# A nanobody against a carrier domain-containing protein

The target was a carrier domain-containing protein from Verrucomicrobiae, or possibly one domain of it.

Target sequence: METQTLIERFLVEEILVGTREALGATEPLVGPGGLLDSLGLLRLIQFLEETFQIRVGDGDVGEEHFGTLERLARFVDSKRAEGERS

Starting nanobody sequence: QVQLVESGGGLVQPGGSLRLSCAASGFFIMIYRASWVRQAPGEGFEWVSSINILGSTEDGDSAKGRFTTSRDDAKNTLYLQMSNLQPEDTGVYYCATSRPNDDGDTYSSWGQGTQVTVSS

The two are predicted to dock like this:
């Protein structure tokens, strides 16, 4: 399934345009050595909310969820499951 | 969980300098408007300065020309460089964050504060 693939495609095609063609699942996205600046991270959050129909709250945006592509995909899937139970 | 921890306060003579730090954990400070706010003994809170997500700063009257706010996104830390400190700068200094679109009156997170004392 394709949460991680959709996120990777967005990052490569919209945020990191011209700098790379793929991302490792455990590459840092934010923090030391991270690929995203402030605007990139905010655009990513907007993409996630619109694409996956989830809400990303103030306490969600940290290393645990947004530190790597793999963690982010798991966070998104968890939020999608919460939305289905509401 | 979301946490802000200030440090770097202390006792300094008039005219002296201090650098305050505010370490954020549980969230990335770079996507929030980040502010320094202070409280003198027996008084209300006074806004000192803010930095927005683009790195632009806005300073209150008390900070202009003497204090510089900066942010190190790799360390997830906000800084306040204070110079030419005077006794009226004495107080507890807090960092606080607000959403990028909230222009002022509401802070969603606060630190515990760090004491700055300016006396001879």
């Amino acid at each position: 399934m394709e949460t991680q693939t959709l996120i990777e495609r967005f990052l490569v095609e919209e945020i990191l345009v011209g700098t790379r063609e793929a991302l490792g699942a455990t590459e840092p996205l934010v923090g030391p050595g991270g690929l995203l600046d402030s605007l990139g991270l905010l655009r990513l959050i907007q993409f996630l909310e619109e694409t996956f129909q989830i809400r990303v709250g103030d306490g969600d945006v940290g290393e645990e969820h947004f530190g790597t592509l793999e963690r982010l995909a798991r966070f998104v899937d968890s939020k999608r499951a919460e939305g289905e139970r509401s | 969980q979301v946490q802000l921890v200030e440090s770097g306060g202390g006792l300094v003579q008039p005219g002296g300098s201090l650098r305050l730090s505010c370490a954020a954990s549980g969230f990335f400070i770079m996507i929030y408007r980040a502010s320094w706010v202070r409280q003198a003994p027996g008084e209300g809170f006074e806004w000192v300065s803010s930095i927005n997500i683009l790195g632009s700063t806005e300073d209150g009257d008390s900070a202009k020309g003497r204090f510089t706010t900066s942010r190190d996104d790799a360390k997830n830390t906000l800084y306040l460089q204070m110079s030419n400190l005077q006794p009226e700068d004495t107080g507890v200094y807090y960092c606080a964050t607000s959403r990028p679109n909230d222009d002022g009156d509401t802070y969603s997170s606060w630190g515990q504060g760090t004491q700055v004392t300016v006396s001879s």

The site spanned helices and loops of the target. Its helical residues included Ser38, Leu39, Leu41, Leu42, Ile45, Glu49, Asp58 and Phe66, while Val30, Val61 and Gly62 lay in loops. Numbering here is sequential along each chain, with no antibody scheme applied.

Every structure and outcome here was computed, with designs judged at their predicted interface, and none was measured. Each step mutated the current lead, the best design up to that point. The first lead was the starting nanobody, which could not be placed reliably on the target.

Step 1. In terms of predicted binding, glutamate in place of Asp105, in the binder's CDR3, was neither a gain nor a loss. The mutation lengthened the side chain and kept its negative charge. Neither version had a dependable position on the target, so there were no contacts to compare, and the starting design remained the current lead.

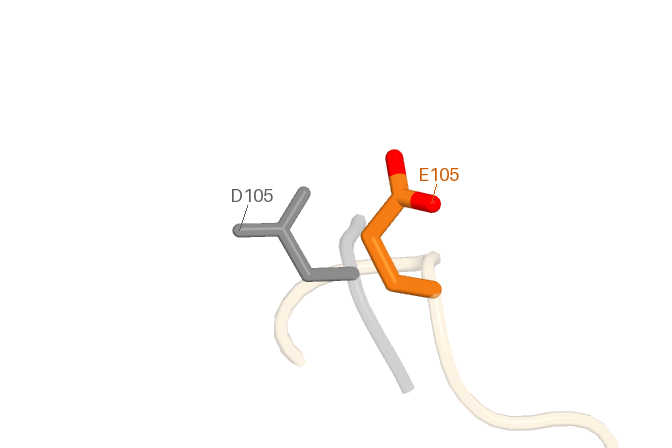
Glutamate in place of binder Asp105, with the old side chain gray and the new one orange; target residues, blue in these close-ups, were too distant to draw. Dashes in these pictures mark polar contacts in a single prediction; the text counts only contacts that most of the models share.

Step 2. The variant with histidine in place of Pro100 and arginine in place of Ser108, both in CDR3, was predicted to engage the target more strongly than the current lead did. The binder now had a defined position, with its His100 against target Leu42 and its Arg108 just reaching target Asp58. Removing proline may have freed the loop, and a positive charge may have suited this acidic target, but the effects could not be separated. Both mutations were carried forward.

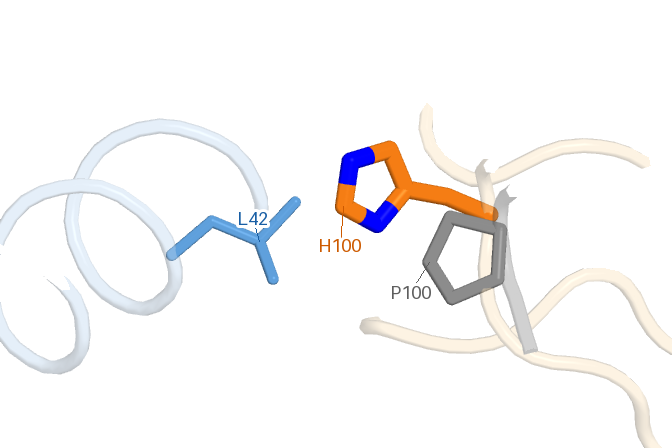
Histidine in place of binder Pro100, with target Leu42.

Step 3. Tryptophan in place of Phe28 and phenylalanine in place of Tyr32, both in CDR1, were together a predicted gain for binding. Binder Phe28 had rested against target Val30, Val61, Gly62 and Glu63, with a backbone-to-backbone hydrogen bond to Val61. The larger tryptophan kept all of this and also reached target Leu41, Phe66 and Gly67. Binder Phe32 stayed against target Asp58 but lost the tyrosine's hydrogen bonds to it, and binder Phe27 gained contact with target Gly59. Fuller coverage of a hydrophobic patch plausibly outweighed the lost bonds, and both mutations were kept.

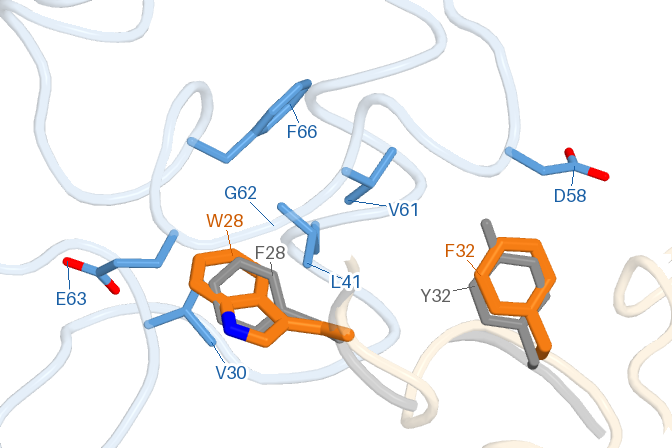
Tryptophan in place of binder Phe28 and phenylalanine in place of Tyr32, with target Val30, Leu41, Asp58, Val61 and Phe66.

Step 4. Leucine in place of Ile29 in CDR1, with valine in place of Ile53 in CDR2, appeared to improve modelled binding. Binder position 29 had no lasting target contact before or after. Binder Ile53 had grazed target Ser38, Leu39 and Leu42, and the shorter valine grazed only Ser38 and Leu42. These contacts did not explain the gain, but the pair entered the current lead.

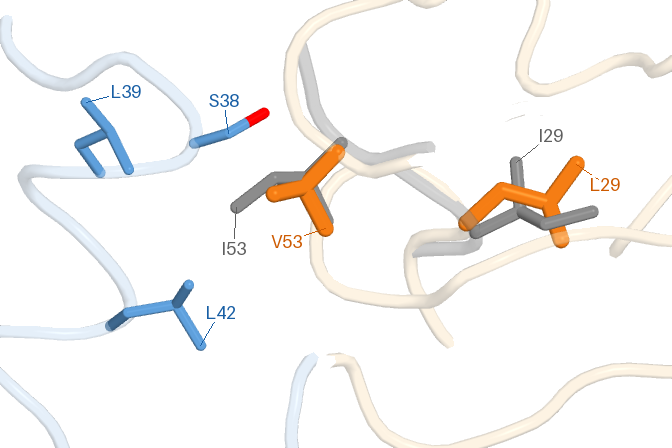
Valine in place of binder Ile53 and leucine in place of Ile29, with target Ser38, Leu39 and Leu42.

Step 5. With valine in place of Gly26 and glutamate in place of Phe32, both in CDR1, the interface was predicted to become far weaker. Binder Gly26 had brushed target Gly59 and Gly62, and Phe32 had lain against target Asp58, whereas the variant found no reliable position. Glutamate may have been repelled by Asp58, or valine may have strained a backbone that relied on glycine's flexibility. Both were dropped.

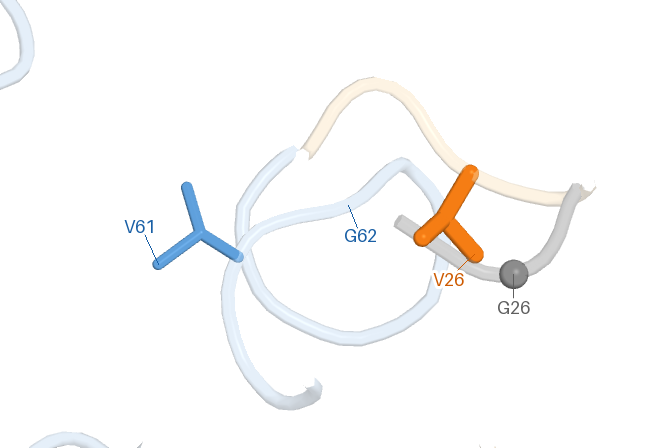
Valine in place of binder Gly26, laid onto the earlier design's pose, with target Val61 and Gly62.

Step 6. For computed binding, isoleucine in place of Trp28 in CDR1 and tryptophan in place of His100 in CDR3 were a large setback. Binder Trp28 had covered the patch around target Val61, and His100 had met target Leu42, but now the binder's placement became uncertain. Isoleucine may have been too small for the first location, or tryptophan too bulky for the second. The current lead stood.

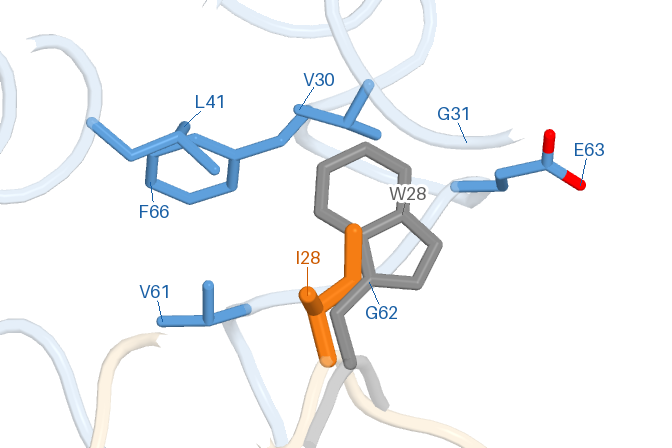
Isoleucine in place of binder Trp28, with target Val30, Leu41, Val61 and Phe66.

Step 7. The variant with leucine in place of Arg99, in CDR3, engaged the target far less strongly in the prediction. Binder Arg99 had lain against target Asp58 and formed a salt bridge with it, despite the nearby positive charge of target Arg55. With leucine, no convincing bound arrangement remained. Because this mutation came alone, it pointed directly to the arginine, most likely to a charge pairing that leucine could not supply. Arg99 stayed.

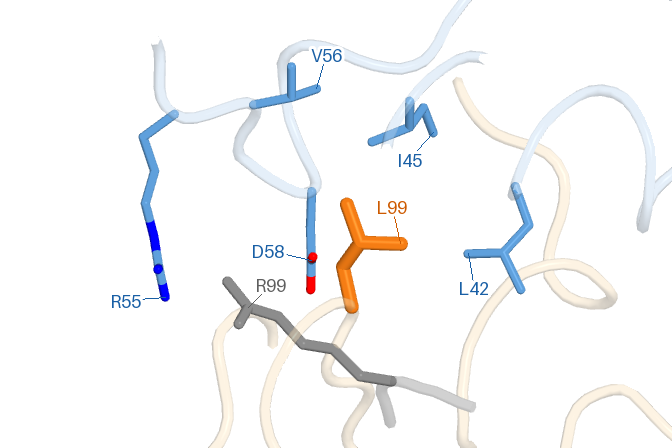
Leucine in place of binder Arg99, with target Leu42, Ile45, Arg55, Val56 and Asp58.

Step 8. Alanine in place of Val53, in CDR2, was a predicted loss for binding. The valine had lightly touched target Ser38 and Leu42, whereas alanine made a backbone hydrogen bond to Ser38 and no longer reached Leu42. A little hydrophobic bulk here was apparently worth more than the new bond, and valine was retained.

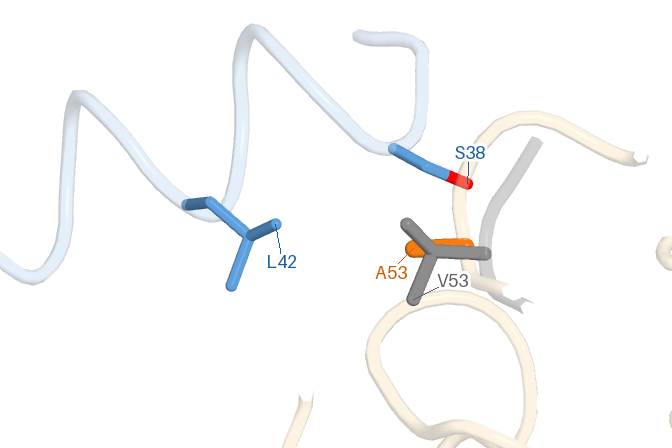
Alanine in place of binder Val53, with target Ser38 and Leu42.

Step 9. Tryptophan in place of Phe27 in CDR1, with phenylalanine in place of Leu54 in CDR2, appeared to have essentially no effect on modelled binding. Binder position 27 traded glancing contacts with target Asp58, Gly59, Val61 and Gly62 for firmer contact with Asp58. Position 54 lost its hold on target Leu39. A gain and a loss may have cancelled, and neither mutation was kept.

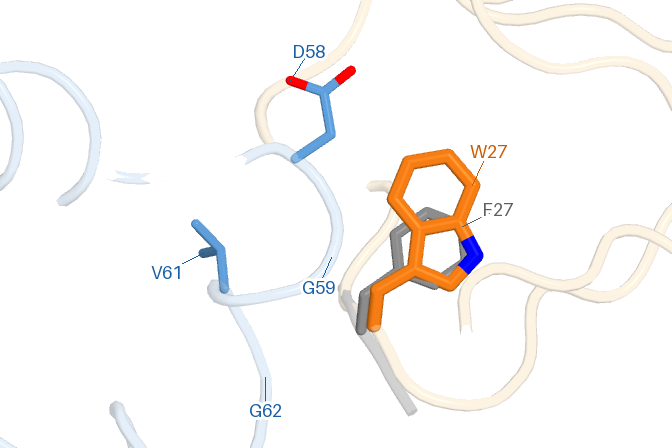
Tryptophan in place of binder Phe27, with target Asp58, Gly59, Val61 and Gly62.

Step 10. With phenylalanine in place of Trp28 in CDR1 and serine in place of Arg108 in CDR3, both returns to the starting residues, the computed interface became far weaker. The smaller ring kept most of the tryptophan's contacts but lost target Leu41. Serine formed a hydrogen bond with target Asp58, which arginine had only grazed. Reduced hydrophobic coverage, the missing positive charge, or both could have been responsible. The current lead was unchanged.

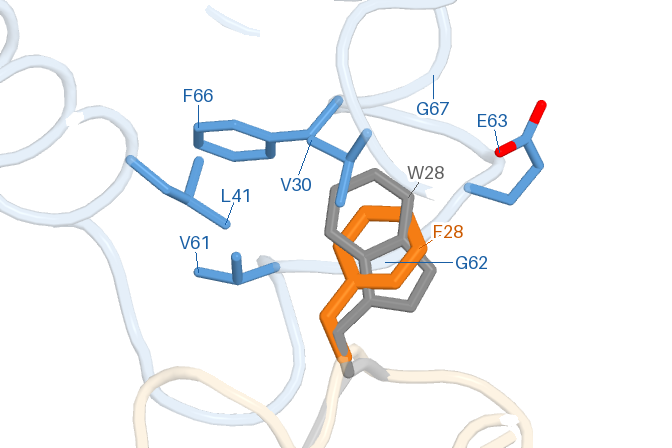
Phenylalanine in place of binder Trp28, with target Val30, Leu41, Val61 and Phe66.

Step 11. In terms of predicted binding, aspartate in place of Asn52 in CDR2 and proline in place of Asp103 in CDR3 were an improvement over the current lead. Neither position touched the target consistently, before or after, so the contacts offered no explanation. Proline might have stiffened CDR3 in a useful shape. Both mutations were carried forward.

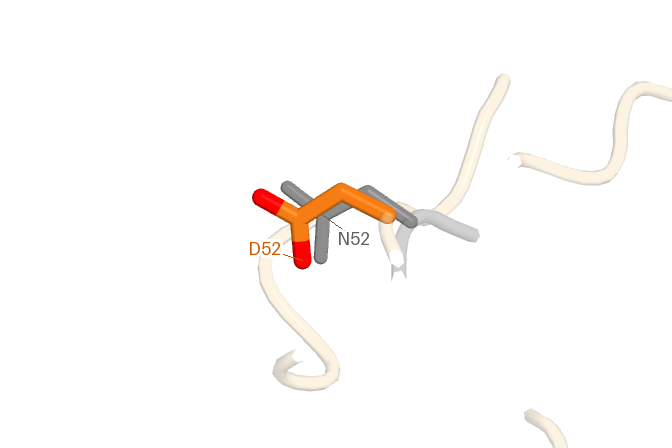
Aspartate in place of binder Asn52, with no target residue near enough to draw.

Step 12. The variant with lysine in place of Ile31 in CDR1 and tyrosine in place of His100 in CDR3 was predicted to engage the target far less strongly. Binder Ile31 had nestled against target Leu41, Leu42 and Val61, with His100 also on Leu42, and the variant could not be positioned with confidence. Burying a charge among those hydrophobic residues would probably be costly, though the larger ring at position 100 may also have interfered. Both were discarded.

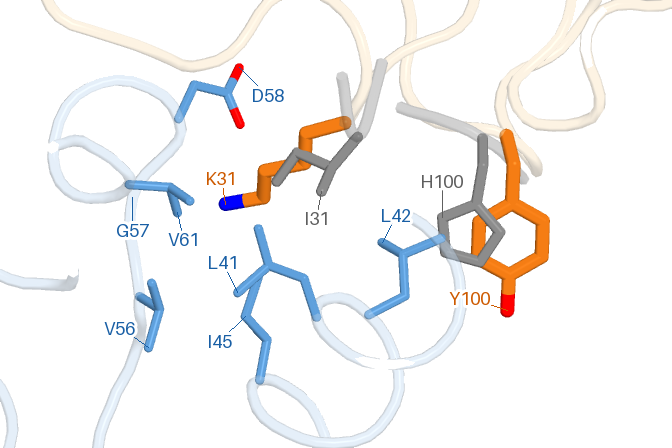
Lysine in place of binder Ile31 and tyrosine in place of His100, laid onto the earlier design's pose, with target Leu41, Leu42, Ile45, Asp58 and Val61.

Step 13. Isoleucine in place of Met30, in CDR1, was a loss for computed binding. The methionine had stretched across target Val30, Asp37, Ser38 and Leu41, and its backbone had hydrogen-bonded to Ser38. Isoleucine only skimmed Ser38 and Leu41, and a new backbone hydrogen bond from binder Val53 to Ser38 did not compensate. A long, flexible side chain seemed to fit better than a shorter, branched one, and Met30 stayed.

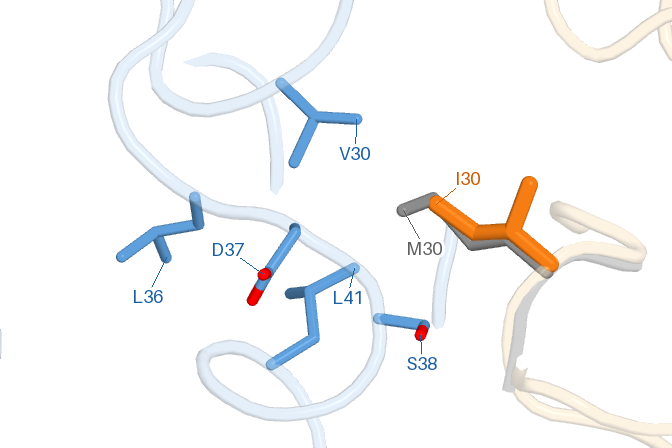
Isoleucine in place of binder Met30, with target Val30, Leu36, Asp37, Ser38 and Leu41.

Step 14. Phenylalanine in place of Leu54 in CDR2, with lysine in place of Arg108 in CDR3, appeared to impair modelled binding severely. Contact between binder position 54 and target Leu39 loosened, while lysine, like arginine, just reached target Asp58. Such small shifts did not explain so large a loss. Phe54 had been tolerated in step 9, and Arg108 had also been replaced in step 10, which cast suspicion on removing the arginine without isolating it. Neither mutation was kept.

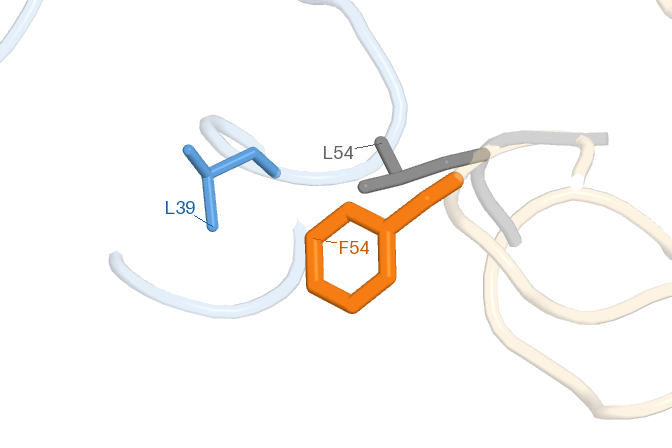
Phenylalanine in place of binder Leu54, with target Leu39.

Step 15. With tyrosine in place of Asn101, in CDR3, the predicted interface became neither stronger nor weaker. Neither side chain made sustained contact with the target, so the added ring presumably had nothing to rest on. The current lead kept its asparagine.

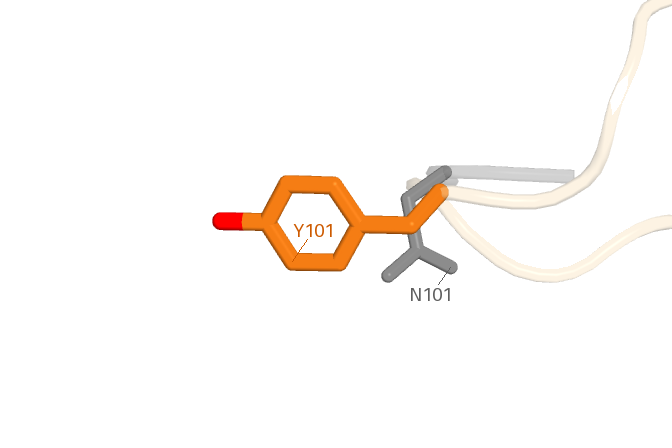
Tyrosine in place of binder Asn101, with no target residue near enough to draw.

Step 16. For predicted binding, valine in place of both Ile31 and Phe32, in CDR1, was a long way backward from the current lead. Binder Val31 still met target Leu41 and Val61 but lost Leu42, and Val32 remained against target Asp58. Shrinking these neighbours together probably left the interface less well filled, although neither could be blamed alone. Both were set aside.

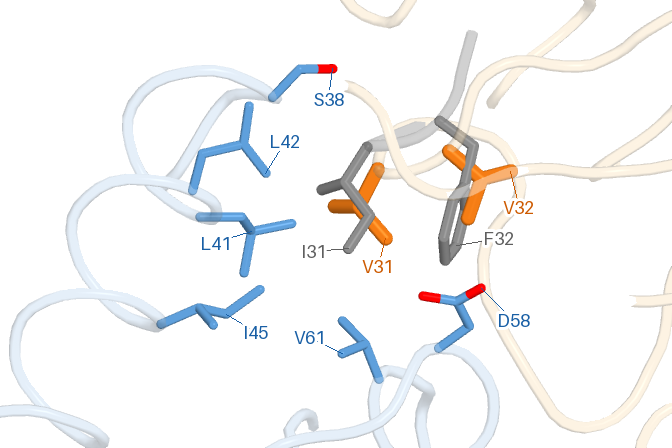
Valine in place of binder Ile31 and Phe32, with target Leu41, Leu42, Ile45, Asp58 and Val61.

Step 17. The variant with leucine in place of Ala34, in CDR1, engaged the target more strongly in the model than the current lead did. Neither residue had a persistent target contact to account for this. The larger side chain may have filled space within the nanobody and supported its binding loops. Leu34 was carried forward.

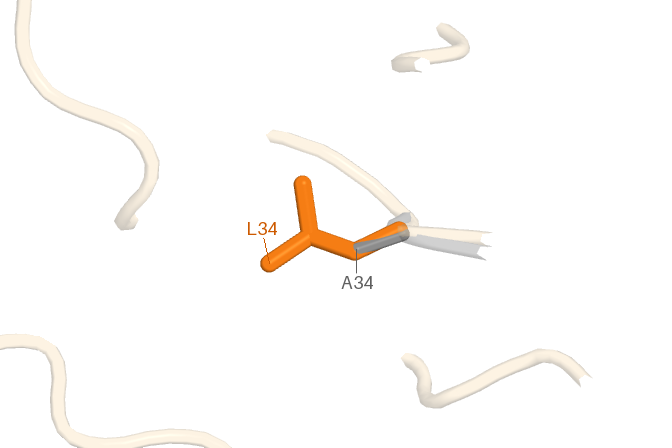
Leucine in place of binder Ala34, with no target residue near enough to draw.

Step 18. Methionine in place of Trp28 and phenylalanine in place of Met30, both in CDR1, were a large predicted loss for binding. The old residues had both pressed against target Val30 and Leu41, and their backbones had hydrogen-bonded to target Val61 and Ser38, respectively. The variant had no trustworthy placement. Since both replacements were still hydrophobic, shape seemed to matter as well, and the current lead stood.

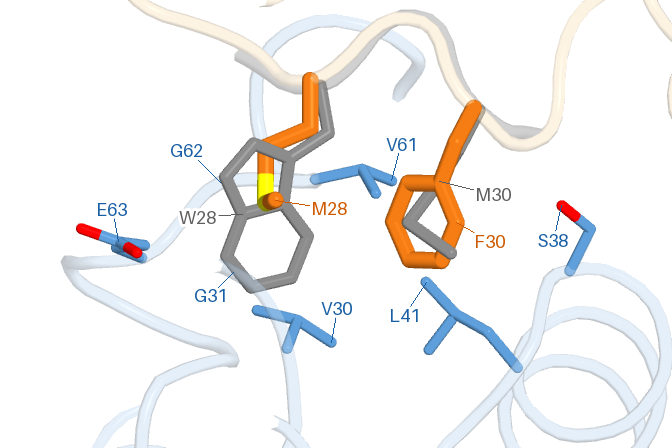
Methionine in place of binder Trp28 and phenylalanine in place of Met30, with target Val30, Ser38, Leu41 and Val61.

Step 19. With proline in place of Ile31, in CDR1, the interface was predicted to become stronger. By then the isoleucine touched target Leu41, Leu42, Ile45 and Val61, and proline kept all but Val61. Elsewhere, binder Phe32 picked up Val61, Phe27 settled against target Asp58, and framework Asp73 gained a hydrogen bond to target Ser38. Binder Arg99 lost its close packing with Asp58 but kept the salt bridge. Proline may have fixed CDR1 in a shape that seated its neighbours better, and it was kept.

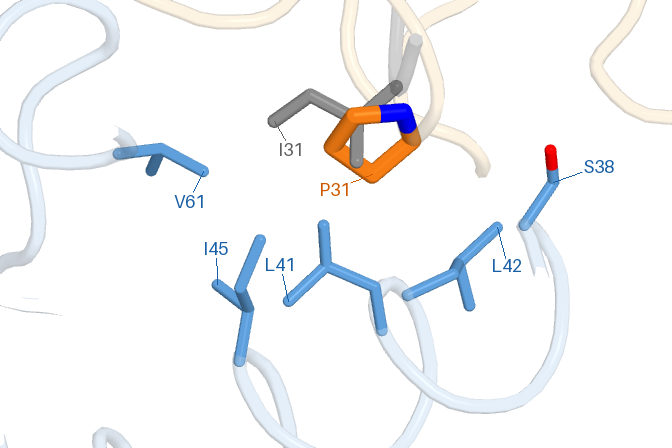
Proline in place of binder Ile31, with target Ser38, Leu41, Leu42, Ile45 and Val61.

The design from step 19 was the best overall, with a confidently modelled interface and far better predicted binding than the start.

Final nanobody sequence: QVQLVESGGGLVQPGGSLRLSCAASGFWLMPFRLSWVRQAPGEGFEWVSSIDVLGSTEDGDSAKGRFTTSRDDAKNTLYLQMSNLQPEDTGVYYCATSRHNDPGDTYRSWGQGTQVTVSS

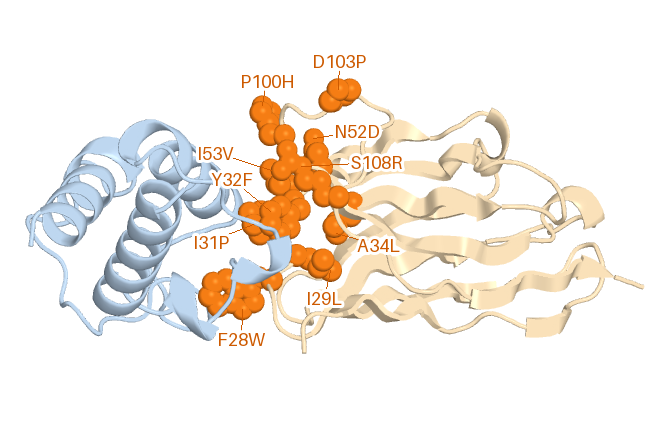
The whole final complex, with the target pale blue, the binder pale orange and side chains that differ from the start as orange spheres.

So what did this target want from a binder? The predictions favored a closely fitting, hydrophobic CDR1. That meant tryptophan at position 28, over target Val30, Leu41, Val61 and Phe66, and flexible methionine at 30, beside target Ser38 and Leu41, each with a backbone hydrogen bond. It also meant proline at 31, against target Leu41, Leu42 and Ile45, and phenylalanine at 32, against target Asp58 and Val61.

Beyond CDR1, the predictions favored valine at 53 and histidine at 100, both on target Leu42, and above all arginine at 99, which ended with salt bridges to target Glu49 and Asp58. Binder Thr97 and Ser109 also hydrogen-bonded to Asp58, though neither was varied. Leucine at 34 helped without steady target contact, while Leu29, Asp52, Pro103 and Arg108 were supported only by paired mutations.

The predictions argued against leucine at 99, isoleucine at 30 and alanine at 53. With less certainty, because the mutations came in pairs, they also argued against a smaller side chain at 28, a charge or valine at 31 or 32, a larger ring at 100, and replacing Arg108. Several variants gained a hydrogen bond and still fared worse, so the predictions seemed to favor preserving hydrophobic fit and charge pairing over adding an isolated bond.